# Reading a modelled interface: a three-helix minibinder on RsmG

The target is ribosomal RNA small subunit methyltransferase G (RsmG), an enzyme that methylates 16S ribosomal RNA. Structures and outcomes alike are computed here; each result is a forecast of how binding would change, and nobody has observed it at the bench.

Target sequence: MTVQQRRRPPIASRETLQALLSEGAQALGVALSDAQRGALLDYVALLAKWNAVYNLTAIRDPRQMLIQHILDSLSIVPHLGAHGAAAAALDVGSGGGLPGVVLAIALPGWRVTLNDIVHKKSAFQNQAKAELKLGNLSVVTGRVETLRPGADVPAKFDVIVSRAFADLADFVTLARHLVAPGGSIWAMKGVRPDEEIGRLPDGARVKQMIRLTVPSLDAERHLIEVELDEAI

The binder is an 84-residue minibinder with three helices.

Starting binder sequence: EEDEDDFTPEEIKQMFKKAKEAGWSKEEKLDLLVFLFFLEGGKPESVEEFKKFLRENPDEIFEKIEKMNYYELMDFLRREARRR

This is the structural model for those sequences.
């Protein structure tokens, strides 16, 4: 890596990205097989390729995609372990498939559903499912608050996650009808959402708030687990 | 606003133009057709059959598509999605 600030940095090779992924996953305590690492690198390549023709994500550099999308998404995996090797997850407002595609690759025993209201995003998610051969990934288009268990999705979810919601209380309000017994809503946030926590609706409370350390990322990241009171 | 609704005819043209400028191969350009197939209701379990169809006559398919207007292209893709 040259110190010449006037020159563009080299485009990272697949070998360079693989090393960064392996080091980052190890630092996060996430065990990945060769096949899983290959799939994650294929996903980075897919994001980069499509970003050239359709503004799918603001991050265009494959190295930054790996850090800000892949490692960022992997950072939550160790904290989802209470659900074991088999769980159902919903990714709300999933966009290019984040974190949901990464979860489907890292947790192959899980059933992961991607949700977005934007038809263009759902079409890309289906592309990613097909190209990456993710049999455990499903895509549903629509407003999350309108999805009906047993109709629009097969059942309620153990994990409902989002990186997309600006407001935690809105996320909880719109998604809580989809939470299975014993399940939780998980919000990926940058800064601590103290004011948003104060606005949580009745019957919802923070179970844990985790400060994430995302390898090679110099930014605050937090994971908020919200649990619901049992219905009476 | 950026990811709302269906693509306009101009946006579809721009996708093909940008793919050409980015140096996409013929195989990679088939991925644009697969993407539009999904937009028109194509199912993920049908994609390999659709790709096989496209690969049987790729130059003929691309030549035909280059001559289609937006409505002809989307109607073509919608019919292929329904056939599967």

The starting design sits against two stretches of the target, K49 to Y54 and H119 to E131. Helix 2 of the binder supplies the greasy middle: L32 packs on the target's W50, F35 reaches W50, Y54, A123 and F124, F38 covers A123, N126 and Q127, and L39 touches A123. W24, in the loop before helix 2, packs on K49, W50 and V53.

Charges frame this patch. The binder's E11 pairs with the target's K120, and D31 pairs with K49, although D31 also lies near the target's E131, a like charge. K18 in helix 1 packs on V53, while P44 and V47 in helix 3 lean on N126, K129 and A130. In the N-terminal loop, the backbone of E4 hydrogen-bonds to K120 and F7 packs on Y54 and K120.

Each step below changes one or two residues of the running best, which is the starting design at first. A mutation is carried forward only if the step improves on that running best.

## The first face of helix 2

What does a shorter acid do near the start of helix 2, with E28D?

Result: predicted binding is essentially unchanged, so E28 stays. E28 packs on the target's K49, and D28 does the same while adding a salt bridge to it. The extra pairing may matter little because the binder's D31 already holds K49.

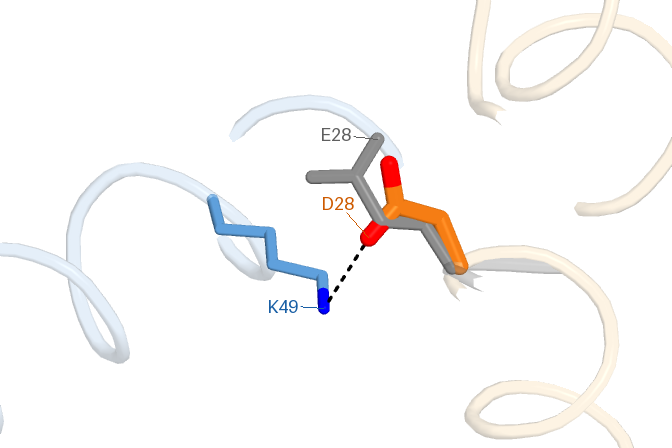
Close-up of E28D beside the target's K49, with the old side chain in gray, the new one in orange and the target in blue. Throughout, dashed lines are the polar contacts of just the one model drawn; the text counts only contacts that most of the models share.

One turn further along helix 2, how does L32I, a swap between two greasy side chains of equal size, compare?

Result: the design is more likely to bind, by the model, and L32I joins the running best. The contacts don't readily explain it. L32 packs on the target's W50, whereas I32 only grazes it. Elsewhere, the binder's L39 gains packing on K120, which may help.

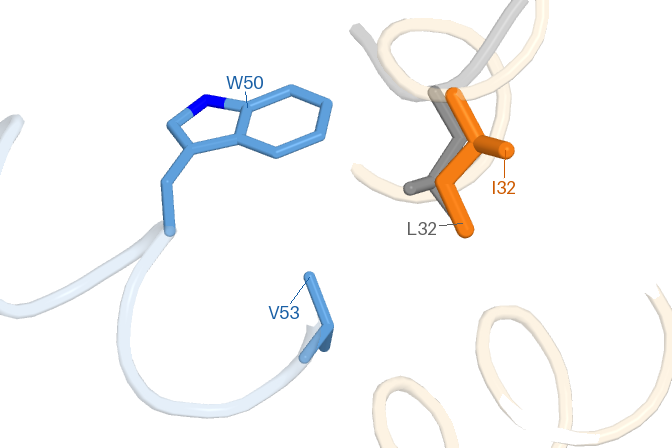
Close-up of L32I near the target's W50 and V53.

Does the middle of helix 2 need an aromatic ring, or will F35I do?

Result: no real change in predicted binding, and F35 is kept. F35 packs on the target's W50, Y54, A123 and F124. I35 gives up Y54 but holds the other three and adds Q127. Around it, the binder's M15 picks up Y54, D31 and I32 pack on W50, and L39 loses K120. Isoleucine is still hydrophobic, which probably suits this greasy pocket well enough.

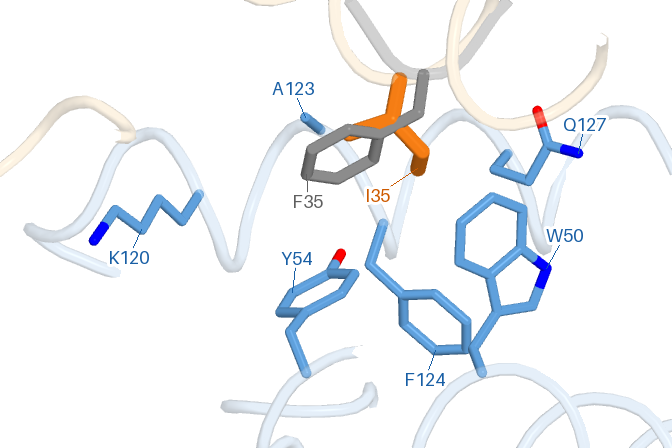
Close-up of F35I among the target's W50, Y54, K120, A123, F124 and Q127.

## Helix 3 and helix 1

What if helix 3 carries two arginines, through E48R and K51R together?

Result: predicted binding is reduced, and neither mutation is kept. K51 forms a salt bridge with the target's E131, and R51 preserves it. E48 has only a slight touch on A130, which R48 loses. A plausible reason is that R48 puts a positive charge where the target has lysines nearby, but the two mutations are not separated.

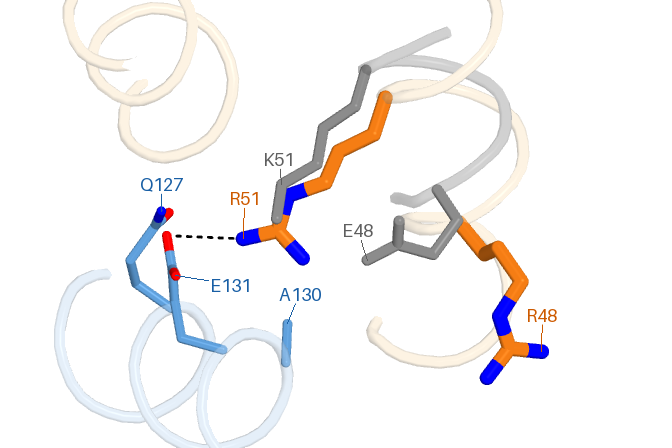
Close-up of E48R and K51R near the target's Q127, A130 and E131.

On helix 1, how does the pair E11W and A19H fare?

Result: this version is much less likely to bind, by the model, and the running best stands. E11 has a salt bridge with the target's K120; W11 packs on K120 and Y54 instead, without the charge pairing. A19 grazes V53, and H19 makes no lasting contact. The whole binder also shifts. D31 and I32 gain W50, and D31's backbone bonds to Q127, but K18 loses V53, W24 loses K49 and F35 loses W50. Losing the acid opposite K120 may contribute, though the pair can't be untangled.

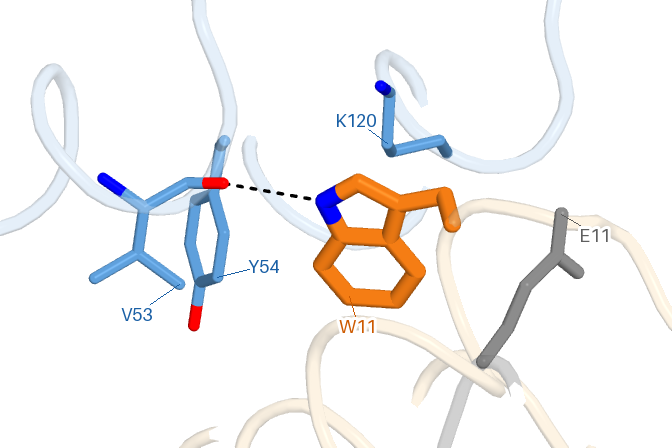
Close-up of E11W near the target's V53, Y54 and K120, with the old binder laid onto the new pose.

## The N-terminal loop, and F35 again

Can the loop ahead of helix 1 take a longer acid, D5E?

Result: predicted binding stays level, so D5 remains. D5 packs on the target's V118, while E5 instead makes a backbone hydrogen bond to K120. Next to it, the side chain of the binder's D6 now bonds to the backbone of H119 and packs on that residue. Both versions keep a negative charge in the loop, which may be why little changes.

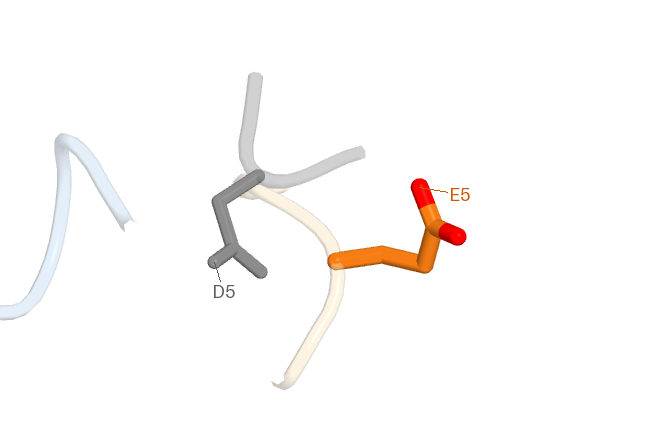
Close-up of D5E, with the old binder laid onto the new pose and no target residue close enough to be drawn.

Two residues earlier in the same loop, what does D3M do?

Result: by the model, it is about as likely to bind as before, and D3 stays. Neither D3 nor M3 holds any lasting contact with the target, so a small effect is unsurprising.

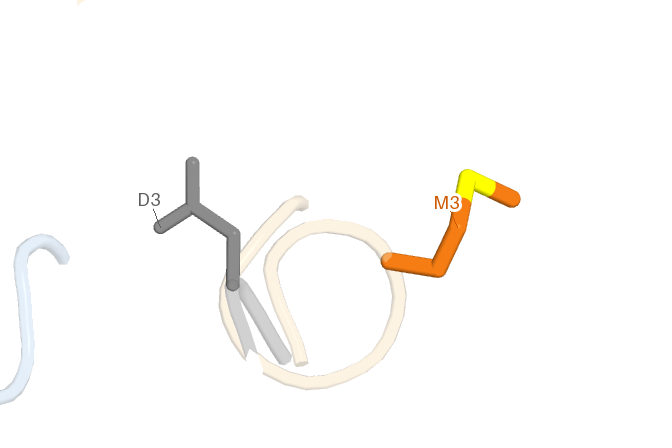
Close-up of D3M, with the old binder laid onto the new pose and no target residue close enough to be drawn.

Back in the middle of helix 2, how does the flexible side chain of F35M compare with the ring?

Result: predicted binding is unchanged to any useful degree, and F35 is retained. M35 keeps the target's W50, A123 and F124 and drops Y54. D31 and I32 gain packing on W50, while L39 loses K120. As with isoleucine, a sizeable hydrophobic side chain seems to be enough here.

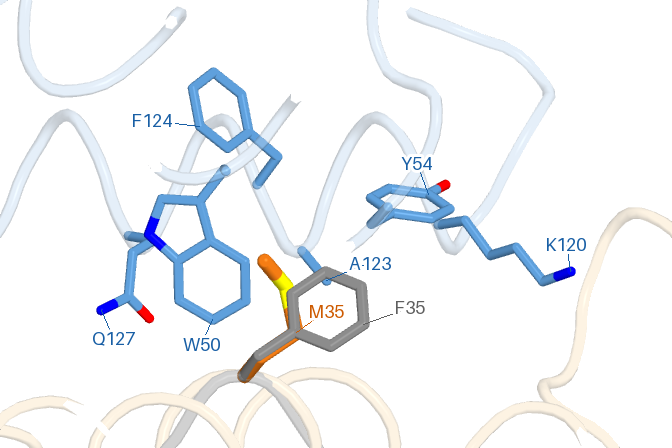
Close-up of F35M among the target's W50, Y54, K120, A123, F124 and Q127.

## Position 31 on helix 2

D31 lies in helix 2, between E28 and F35. What happens with D31P?

Result: it is far less likely to bind, by the model, and D31 is kept. D31 pairs with the target's K49 while sitting near the like-charged E131. With P31, the model can't settle on a reliable placement of the binder at all. Proline tends to break helices and can't carry the negative charge, and either could be responsible.

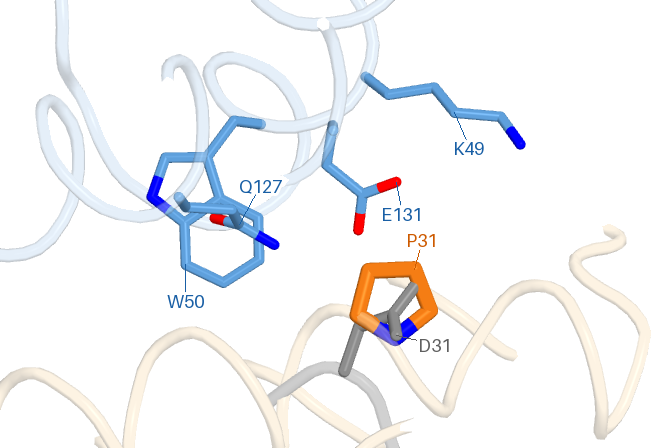
Close-up of D31P near the target's K49, W50, Q127 and E131.

What about a small polar residue at the same place, D31T, combined with V47M on helix 3?

Result: predicted binding goes down, and the running best keeps D31 and V47. T31 has no salt bridge to the target's K49, though its backbone bonds to Q127. M47 packs on A130 and E131, where V47 only brushes A130. I32 also gains W50, and P44 gains A130. The lost charge pairing may outweigh these gains, but V47M is not tested alone.

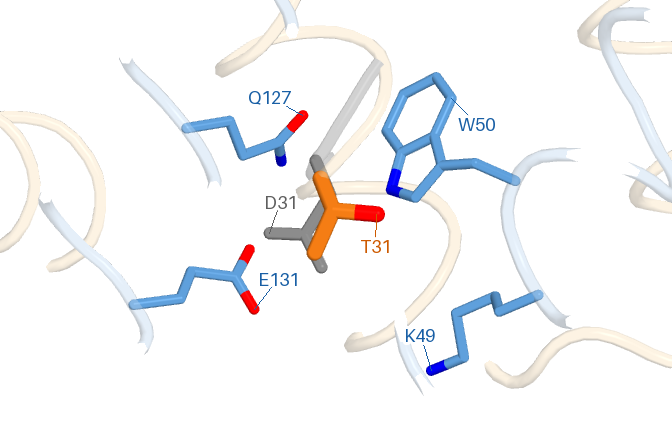
Close-up of D31T near the target's K49, W50, Q127 and E131.

## The helix 1 edge and position 39

K18 sits on helix 1. Does a large aromatic ring, K18W, serve better there?

Result: the mutant is less likely to bind, by the model, so K18 stays. The contacts don't account for this. K18 packs on the target's V53, and W18 packs on both V53 and R6, while the binder's E21 gains V3. More contact does not bring better predicted binding here.

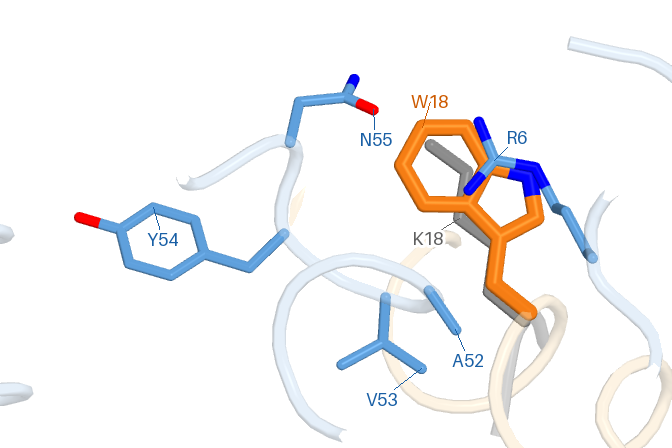
Close-up of K18W near the target's R6, A52, V53, Y54 and N55.

Helix 2 ends near position 39. How do two tyrosines on that helix, V34Y and L39Y, perform together?

Result: predicted binding is reduced, and both original residues remain. V34 packs on the target's Q127, but Y34 hardly meets it. L39 packs on H119, K120 and A123, and Y39 loses A123. Tyrosine's polar hydroxyl may fit poorly against this greasy surface, though the step can't say which mutation costs more.

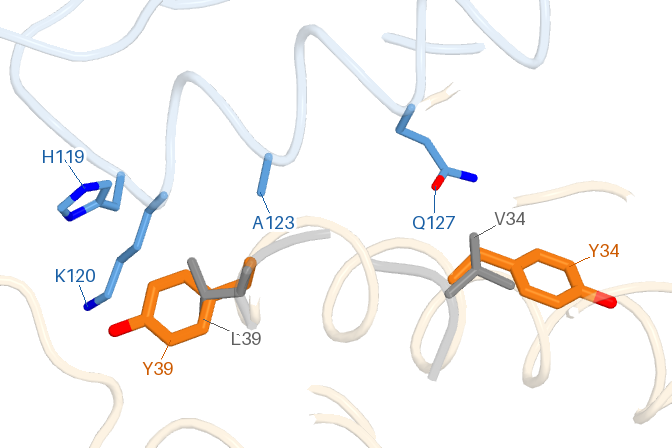
Close-up of V34Y and L39Y near the target's H119, K120, A123 and Q127.

Position 39 alone now: what does L39T, smaller and more polar, do?

Result: binding is less likely, by the model, and L39 holds its place. T39 still packs on the target's A123 but loses H119 and K120. As this is a single mutation, the drop belongs to it, and the likely cause is the loss of hydrophobic bulk.

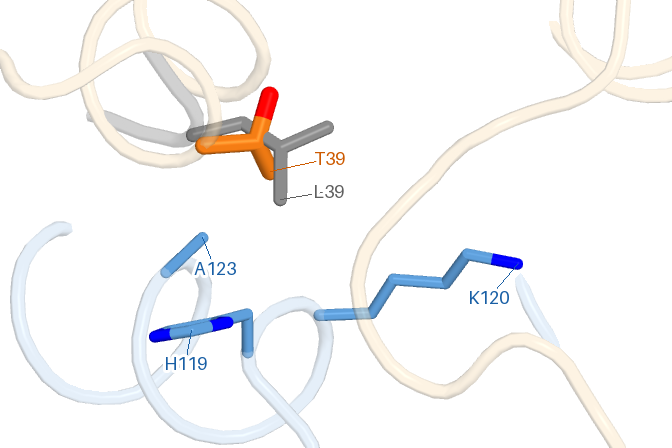
Close-up of L39T near the target's H119, K120 and A123.

## Helix 2 and the loop, in pairs

How does F35M behave when K29F, also on helix 2, comes with it?

Result: predicted binding falls sharply, and neither mutation is carried forward. M35 keeps all four of F35's target contacts, W50, Y54, A123 and F124, and position 29 has no lasting contact before or after. M15 gains V53, and D31 and I32 gain W50, while F38 loses Q127 and L39 loses K120. F35M alone changes little, so suspicion falls on K29F or on the combination, but the contacts don't show why.

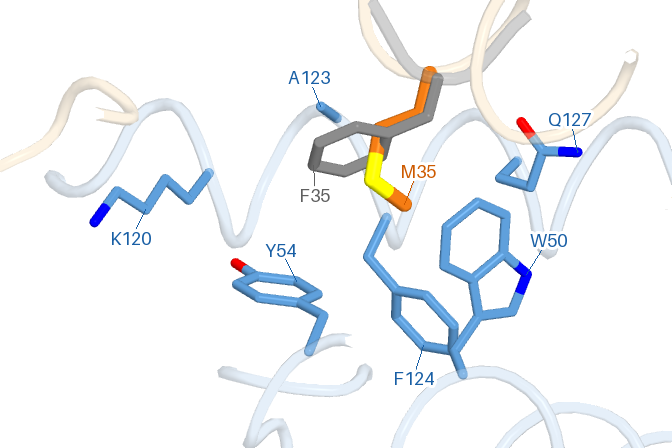
Close-up of F35M among the target's W50, Y54, K120, A123, F124 and Q127.

What if the loop takes D3E while helix 2 takes E28S?

Result: the model sees no meaningful difference, so D3 and E28 stay. Position 3 remains free of lasting target contact. E28 packs on K49 and pairs with it in the running best; S28 swaps that for a hydrogen bond to the same lysine. L39 also loses K120. D31 is still present to supply a negative charge, which may be why S28 is tolerated.

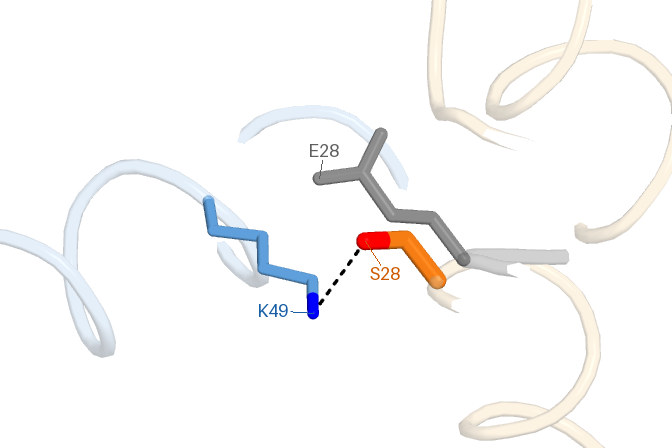
Close-up of E28S beside the target's K49.

And two tryptophans in the N-terminal loop, D3W with D5W?

Result: the design is much less likely to bind, by the model, and both aspartates stay. W3 finds no lasting contact, and W5 loses D5's packing on the target's V118. M15 gains Y54 and I32 gains W50. Trading two acids for large greasy rings may suit this lysine-bearing edge badly, but the step doesn't separate them.

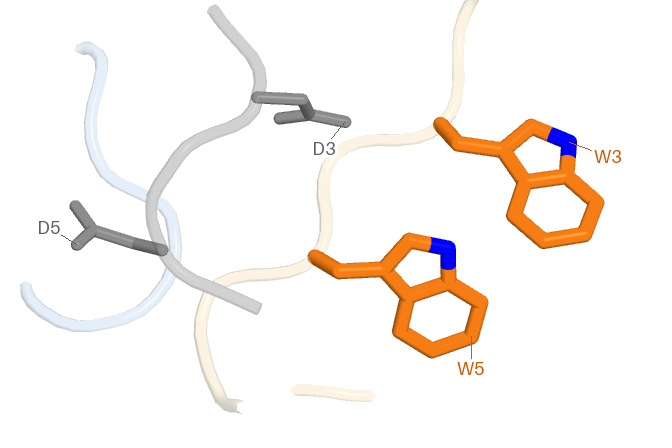
Close-up of D3W and D5W, with the old binder laid onto the new pose and no target residue close enough to be drawn.

## The end of helix 2

Position 39 once more: how does an all-hydrocarbon ring do, as L39F, alongside E56K on helix 3?

Result: predicted binding is improved, and both mutations enter the running best. F39 packs on the target's H119 and K120 but gives up A123. Position 56 has no lasting target contact with either residue. Phenylalanine offers a ring without a polar group, which may suit position 39, but the gain can't be assigned to either mutation alone.

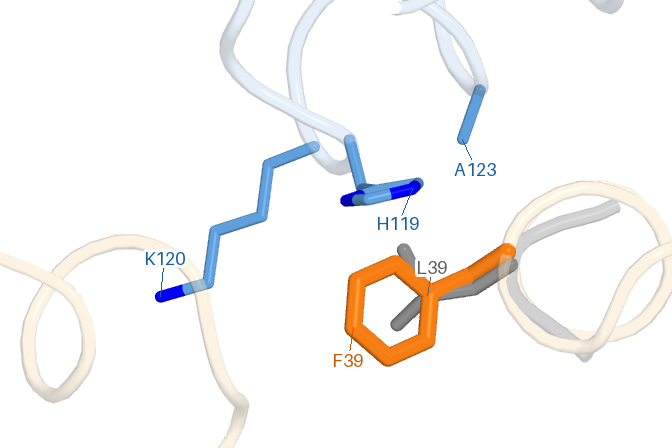
Close-up of L39F near the target's H119, K120 and A123.

Next door, does F38L, which trades a ring for a smaller greasy side chain, help or hurt?

Result: it is more likely to bind, by the model, and F38L is carried forward. L38 packs on the same target residues as F38: A123, N126 and Q127. The differences lie around it. F39 regains A123 and adds a backbone hydrogen bond to H119, and D31's backbone bonds to Q127. In exchange, E28 loses its salt bridge with K49, V34 loses Q127, and F35 loses its backbone bond to Q127. Leucine's smaller size may let its neighbors settle better, but the contacts are too mixed to prove it.

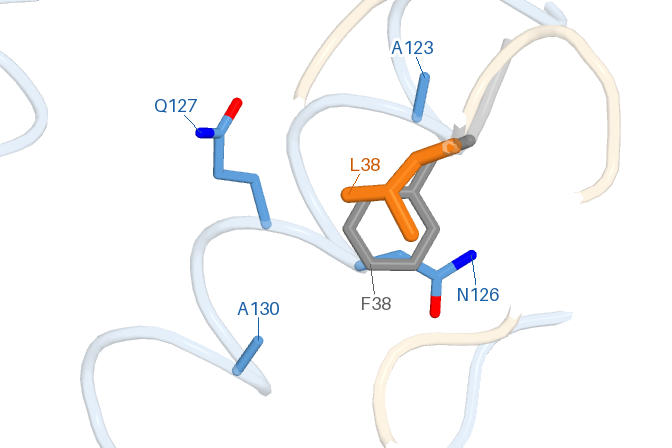
Close-up of F38L near the target's A123, N126, Q127 and A130.

## The whole interface

The last running best is the overall best. It carries L32I, F38L, L39F and E56K, and the model rates it far more likely to bind than the starting design.

Final binder sequence: EEDEDDFTPEEIKQMFKKAKEAGWSKEEKLDILVFLFLFEGGKPESVEEFKKFLRKNPDEIFEKIEKMNYYELMDFLRREARRR

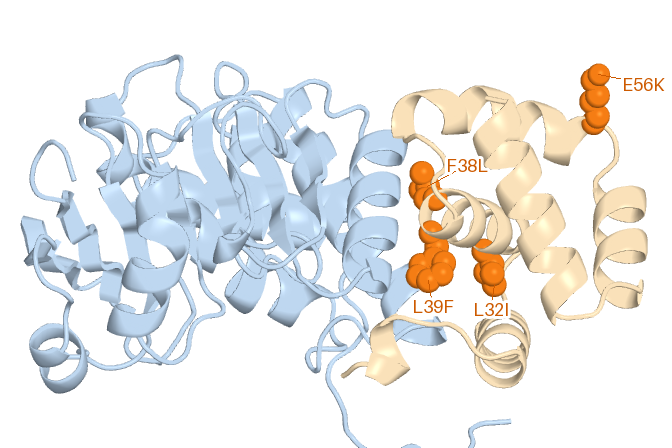
The whole final complex, with the target in pale blue, the binder in pale orange and the side chains that differ from the start as orange spheres.

## What this target wants from a binder

The predictions favor a greasy strip along helix 2, set against the target's W50, A123, F124 and the neighboring H119 and K120. Position 32 does better with isoleucine than leucine, and position 38 better with leucine than phenylalanine. Position 35 needs a sizeable hydrophobic residue but isn't particular: phenylalanine, isoleucine and methionine come out level. Position 39 favors hydrophobic bulk. Threonine alone does worse, tyrosine does worse alongside V34Y, and phenylalanine does better alongside E56K, so the last two verdicts are less certain.

Around that strip, the target's lysines call for acids. D31 facing K49 looks the most valuable: proline is strongly disfavored, and threonine does worse, if only in a pair. E11 opposite K120 is best left acidic, with the caution that its replacement was tried together with A19H. E28 is more forgiving, since aspartate is tolerated, as is serine alongside D3E. On helix 3, a positive residue at 51 can pair with the target's E131, while E48 pairs with K133 in the final model and is better not turned into arginine, as far as a paired test can show.

The predictions also advise against adding large aromatic rings at the edges. Tryptophan at 18 lowers predicted binding despite extra contact, and tryptophans at 3 and 5 together lower it greatly, though position 3 accepts methionine and position 5 accepts glutamate. K29F is suspect too, having been tried only with F35M. W24 and P44 keep their target contacts in the final model, but no step tests them, so keeping them is a sensible default rather than a demonstrated need.